The starting design is a 63-residue helical minibinder that lays its first and third helices against a mostly helical patch of the Killer suppression protein from Actinomycetes. All structures here are computed, and each outcome reflects a score of the modelled interface rather than a measurement.

Target: MRVDFANARLRDTCATDKAMVRAFGPVRARRLQLRLQHLRVAESLAELRELGGHPHELTGDRKGAIAVNLDGPYRLIMRPLDASGDVIAPPIDWGAVEAVVIDDVVDYH

Starting binder: HLTALEYLKIAVPLLARIVRLKRIKKSKAGGLSPEEIQKMIDEIESILINNPNMKEYYDFYKQ

Backbone model:
Amino acid sequence: MRVDFANARLRDTCATDKAMVRAFGPVRARRLQLRLQHLRVAESLAELRELGGHPHELTGDRKGAIAVNLDGPYRLIMRPLDASGDVIAPPIDWGAVEAVVIDDVVDYH
Amino acid sequence: HLTALEYLKIAVPLLARIVRLKRIKKSKAGGLSPEEIQKMIDEIESILINNPNMKEYYDFYKQ
């Protein structure tokens, strides 16, 4: 599916393996590379859910965002996009979502 | 020889193919028998399991 980035710094960090390793270290960078590749290969969020990493919808302050596991307490945060590139508000039809915007890598300690 | 990232880029499409084949097998929507689909799955799993540079990604998928 299409993978956009919320800001240029995050896009630049995720553009190369070296940049990801510099920003996050080798273990987290490998998991981030894996999750980005899962996203790019998956046809929808429904398919992404079957590739591992526990993709799930967030509540509270991040309601409408989706988290996927990286290493340990770290998560990749994204929002679902429609065909026009607009963020989809809940309820989210996972089988119909074919694009995301990556928001952040966060620590859920 | 291939880099770790190059192996990842080979392994993930193979994993996605397994996911799609399992969906087709369950739905019975394709033109192939369940046995033919399972043989295709087994062949792809063998490729992933028998390559030490890709087995890690298969093991993560199984978790």

Along the binder's first helix, L5, L8, V12, P13 and V19 cover a surface that includes target Q33, L34, Q37, V41 and L51, while binder R20 and R23 form salt bridges with target E47. From the third helix, Y57, F60 and Y61 rest against target R30, R31, L34 and L51. This design is the first reference, meaning the best so far, from which each round is made and against which it is judged.

Round 1 replaces V to T at position 12 and F to Q at position 60. The valine lies against target Q37, H38 and V41, the phenylalanine against target R31 and L34. By the model, the variant is far less likely to bind, and it cannot be placed reliably. Lost nonpolar packing is a plausible cause, though neither replacement can be singled out.

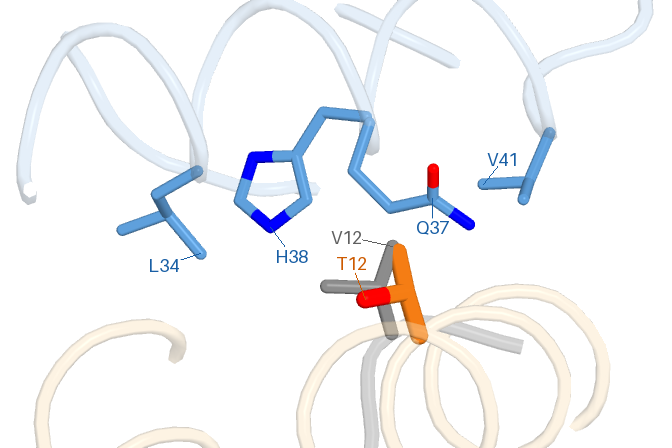
V to T at position 12 beside target L34, Q37, H38 and V41, with the old side chain gray, the new one orange and target residues blue. Dashes in these pictures mark polar contacts in a single prediction; only those that persist from model to model count as bonds in the text.

Round 2 pairs L to M at position 8 with L to V at position 15. Binder L8 sits on target Q33, L34 and Q37, while binder L15 grazes target L51. The score is about level. Both new residues keep those contacts, although binder V19 leaves target L51 and binder Y57 leaves target R30. The reference stays.

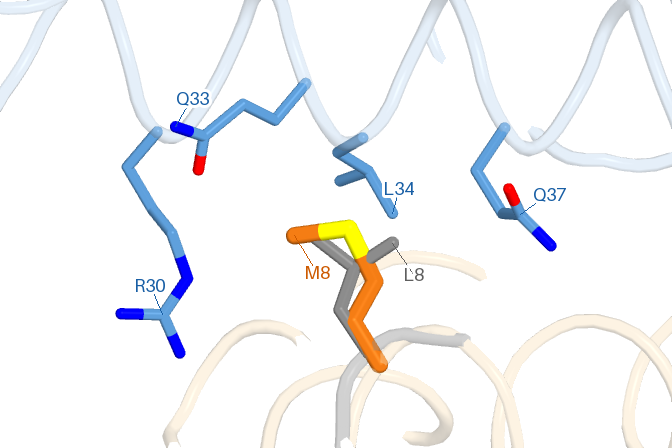
L to M at position 8, with target R30, Q33, L34 and Q37.

Round 3 tries R to Y at position 20. The arginine hydrogen-bonds to the backbone of target V41, lies along target E43 and pairs with target E47. The result is far inferior by the score, with no dependable binding arrangement. Tyrosine lacks the positive charge that probably suits this acidic spot.

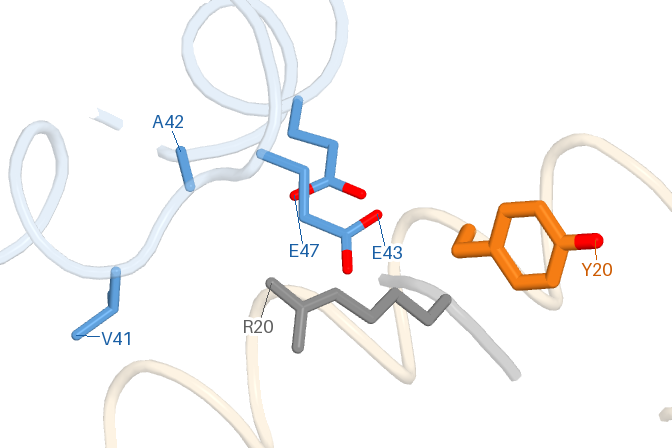
R to Y at position 20, with target V41, A42, E43 and E47.

Round 4 makes L to K at position 8, the leucine that meets target Q33, L34 and Q37. The model finds binding much less likely and leaves the placement uncertain. Burying a charge against target L34 is presumably costly.

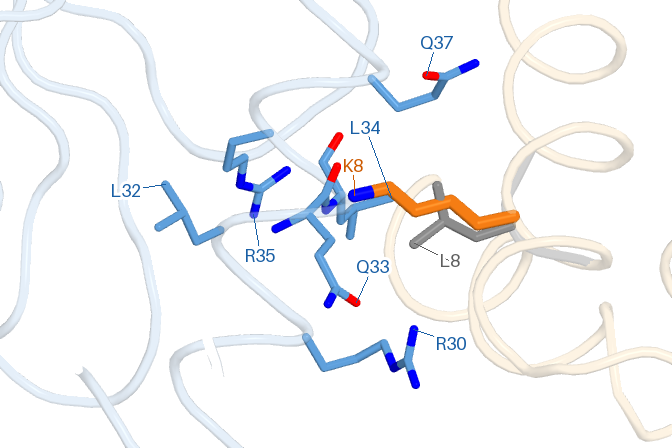
L to K at position 8, overlaid on the earlier design's pose, near target R30, Q33, L34 and Q37.

Round 5 takes V to L at position 12, where the valine nestles among target Q37, H38 and V41. This variant scores as far inferior and has no trustworthy pose. Leucine is also nonpolar but longer and differently branched, which suggests a site with little spare room.

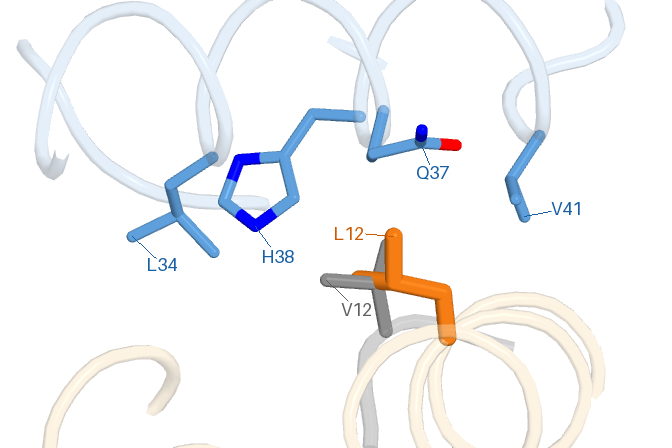
V to L at position 12, with target L34, Q37, H38 and V41.

Round 6 combines K to Y at position 9 and A to K at position 16. The lysine brushes target Q37, and the alanine just reaches target V41, E47 and L51. Binding becomes far less likely, by the model. With no credible complex to inspect, contacts cannot show which replacement is responsible.

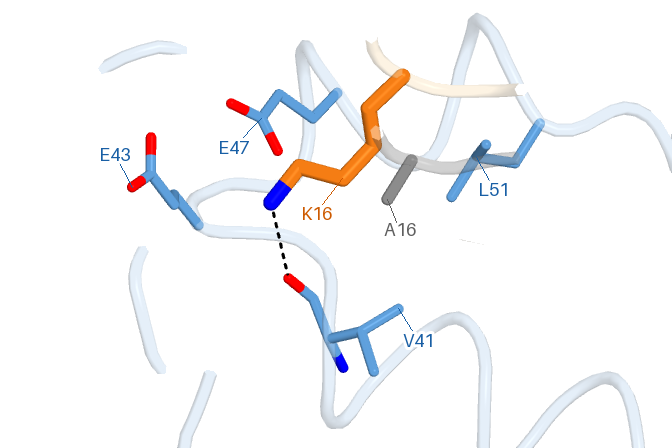
A to K at position 16, with target V41, E43, E47 and L51.

Round 7 brings L to F at position 8 and A to D at position 16. The leucine covers target Q33, L34 and Q37, and the alanine skims target V41, E47 and L51. By the score the pair is greatly inferior, and its docking is unresolved. The ring may crowd its site, or the aspartate may repel target E47.

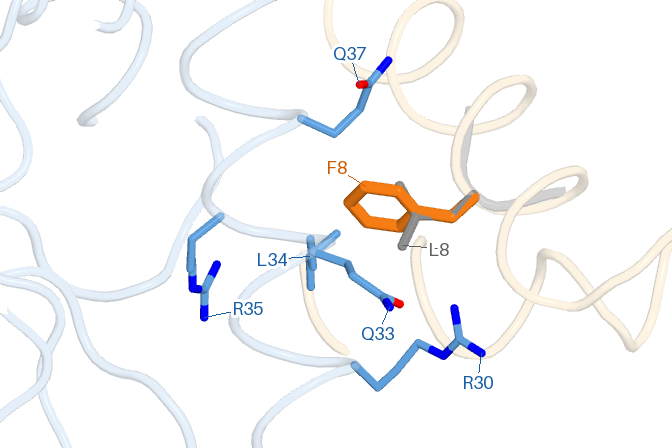
L to F at position 8, overlaid on the earlier design's pose, near target R30, Q33, L34, R35 and Q37.

Round 8 tests R to K at position 20, the arginine that engages target E43, E47 and the V41 backbone. The model rates the variant far less likely to bind and gives it no firm placement. Positive charge alone seems insufficient, so arginine's reach and its several hydrogen-bond donors probably matter.

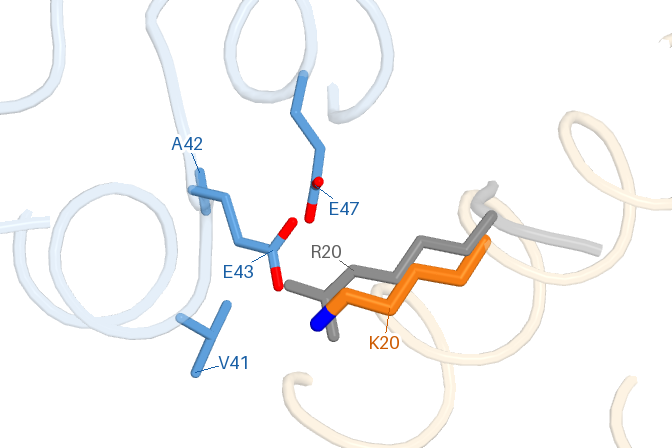
R to K at position 20, with target V41, A42, E43 and E47.

Round 9 joins A to P at position 4 with P to E at position 13. The alanine lightly touches target R30, and the proline rests on target V41. The variant is far superior by the score and becomes the reference, with both replacements carried forward. Both positions keep their contacts, and binder K9 now settles against target Q37. Removing a mid-helix proline may steady the first helix, whereas proline is easily accommodated near a helix's start, but this round does not separate the two.

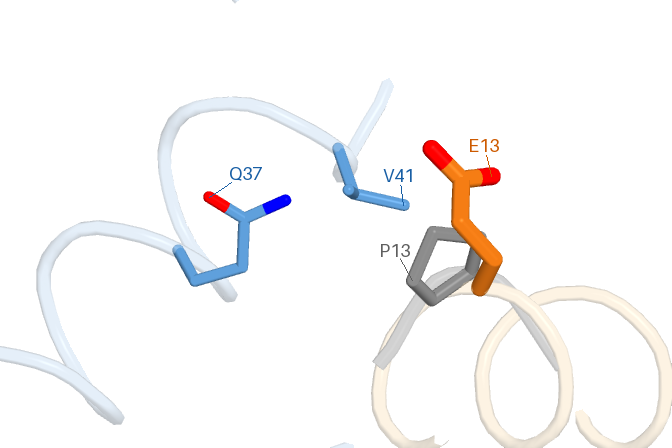
P to E at position 13, with target Q37 and V41.

Round 10 makes K to R at position 26, which has no lasting contact with the target. By the model, binding is about as likely as before. The arginine finds no steady partner either, and is not kept.

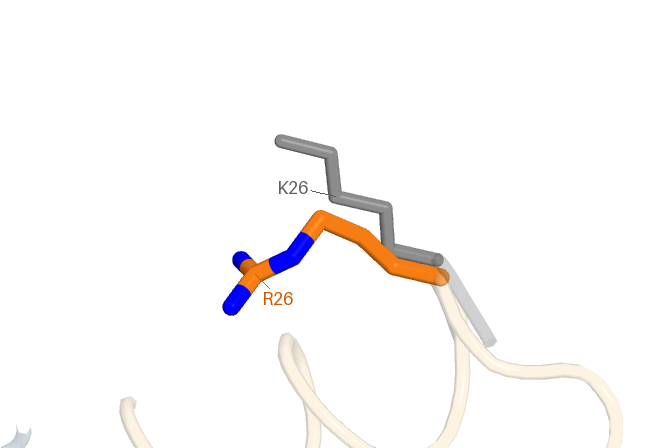
K to R at position 26, with no target residue near enough to draw.

Round 11 tries A to M at position 16, where the alanine now grazes target V41 and L51. The score hardly moves, and the reference holds. Methionine fits against target V41, A42, E47 and L51, so there appears to be room for a flexible nonpolar chain, though the added contact brings no clear gain.

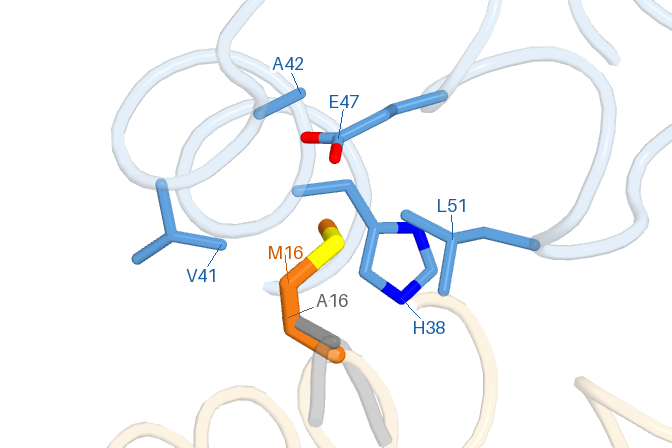
A to M at position 16, with target H38, V41, A42, E47 and L51.

Round 12 takes L to I at position 15, at the fringe of target L51. The two designs are comparable by the score, so leucine stays. Isoleucine makes the same glancing contact, and binder L5 picks up packing on target Q33 without evident benefit.

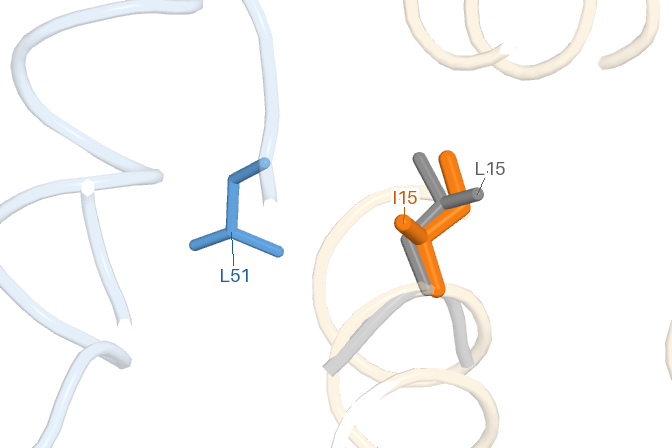
L to I at position 15, with target L51.

Round 13 repeats L to I at position 15 and adds Y to Q at position 61. The leucine brushes target L51 and the tyrosine leans on it. This variant is less likely to bind, by the model. Isoleucine keeps the light touch, but glutamine holds no steady contact, and binder V19 also loses target L51. Since the isoleucine alone is neutral, losing the tyrosine is the likely cause.

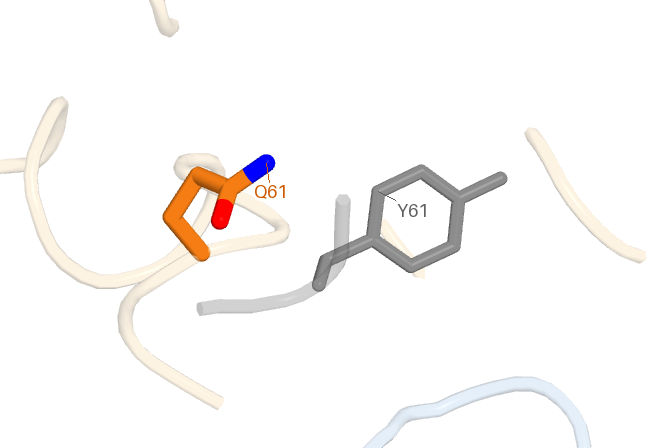
Y to Q at position 61, with the old binder overlaid on the new pose and no target residue near enough to draw.

Round 14 tests Y to D at position 61, replacing the same ring on target L51. The outcome is inferior by the score. Aspartate forms a salt bridge with target R35, touches target G52 and hydrogen-bonds to the backbone of target G53. These polar gains apparently do not repay the lost aromatic packing.

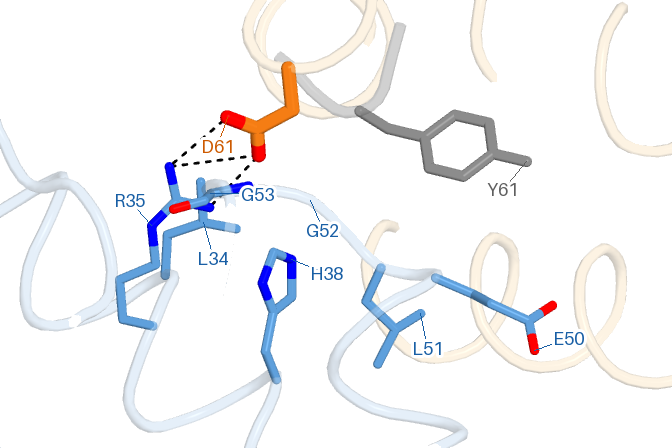
Y to D at position 61, with target R35, L51, G52 and G53 among its neighbours.

Round 15 makes F to D at position 60, where the ring lies on target R31 and L34. The model judges this design more likely to bind, and it becomes the reference. Aspartate keeps contact with target L34 and forms salt bridges with target R31 and R35, while binder E56 gains one with target R31. An acid probably complements this arginine-rich surface better than a ring does.

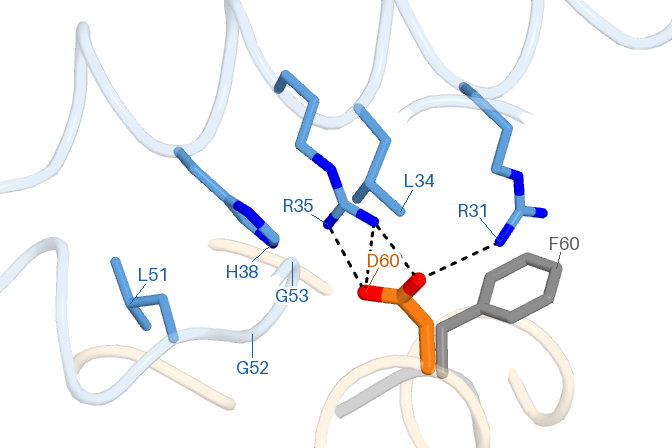
F to D at position 60, with target R31, L34, R35 and H38 among its neighbours.

Round 16 tries L to M at position 8 alone, at the contact with target Q33, L34 and Q37. The score is essentially unchanged, and leucine is retained. Methionine keeps target Q33 and L34 and trades Q37 for R30, apparently serving as a similar nonpolar filler.

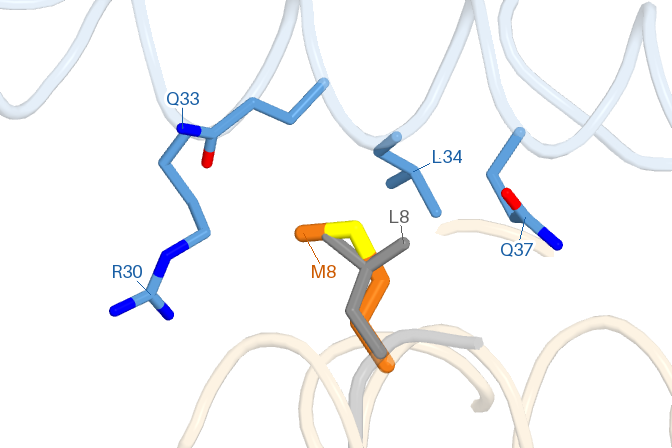
L to M at position 8, with target R30, Q33, L34 and Q37.

Round 17 takes L to A at position 5, which in this reference only skims target D17. Binding is about equally likely by the model, and the reference stands. Alanine makes the same faint contact, suggesting that the larger side chain contributes little.

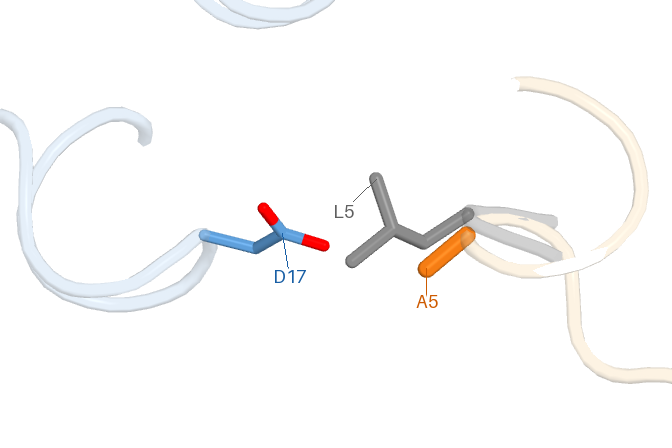
L to A at position 5, with target D17.

Round 18 combines P to A at position 4 with L to M at position 8. The proline grazes target R30, and the leucine sits on target Q33, L34 and Q37. The variant scores on a par with the reference and is not adopted. Contacts at both positions persist. Because the methionine alone is neutral, binder P4 looks dispensable, which points indirectly to position 13 for the gain in round 9.

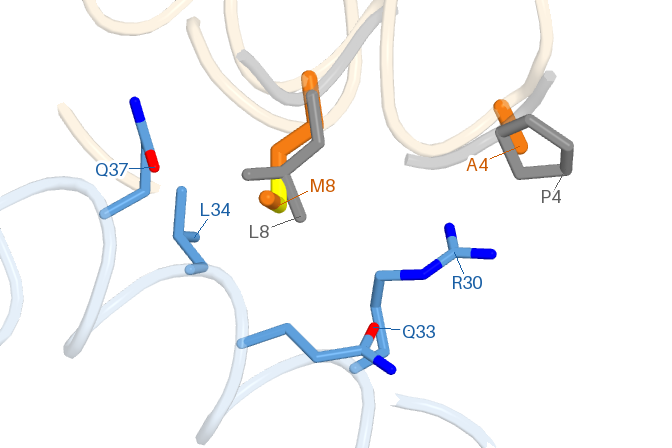
L to M at position 8 and P to A at position 4, with target R30, Q33, L34 and Q37.

Round 19 pairs L to E at position 8 with K to L at position 9. The leucine meets target Q33, L34 and Q37, and the lysine lies along target Q37. By the model, the pair is less likely to bind. Glutamate touches and hydrogen-bonds to target Q33 but gives up L34 and Q37, and the new leucine only brushes target Q37 and R40. Farther along, binder A16 and V19 gain packing on target V41 and E47 respectively, and binder R20 pairs with target E43. The packing lost at the replaced positions probably outweighs these gains, though the share of each is unknown.

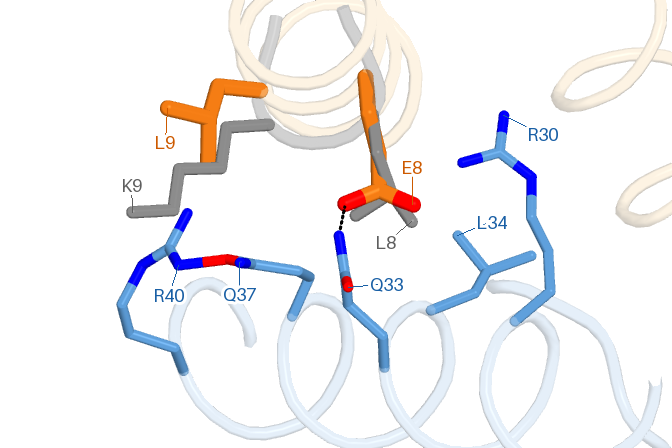
L to E at position 8 and K to L at position 9, with target R30, Q33, L34, Q37 and R40.

The best design overall is the reference from round 15, carrying A to P at position 4, P to E at position 13 and F to D at position 60. It is far superior to the start by the score, and its interface is predicted with confidence.

Final binder: HLTPLEYLKIAVELLARIVRLKRIKKSKAGGLSPEEIQKMIDEIESILINNPNMKEYYDDYKQ

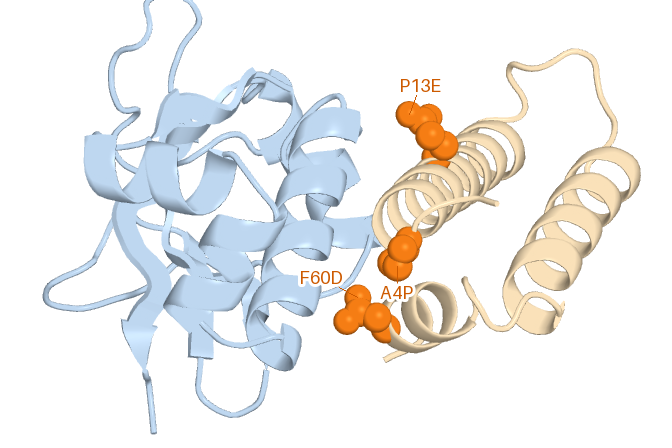
The whole final complex, with the target pale blue, the binder pale orange and the side chains that differ from the start as orange spheres.

Against this target, the predictions favor a snug nonpolar centre flanked by complementary charges. The centre takes leucine or methionine at binder position 8 against target Q33 and L34, valine at position 12 against target Q37, H38 and V41, and binder V19 and Y61 on target L51. On the acidic flank, binder R20 and R23 pair with target E43 and E47, and even lysine is no substitute at position 20. On the basic flank, binder E56 and D60 pair with target R30, R31 and R35, supported by binder Y57 on target R30 and L34. The first helix appears to do better with glutamate than proline at position 13, while binder positions 4, 5, 15 and 26 tolerate the replacements tried.

The predictions argue against a charge at position 8, the larger leucine at position 12, and a smaller polar residue in place of binder Y61, even one that makes a salt bridge. Position 16 accepts alanine or methionine, and charges there are suspect, although they are tested only alongside other replacements.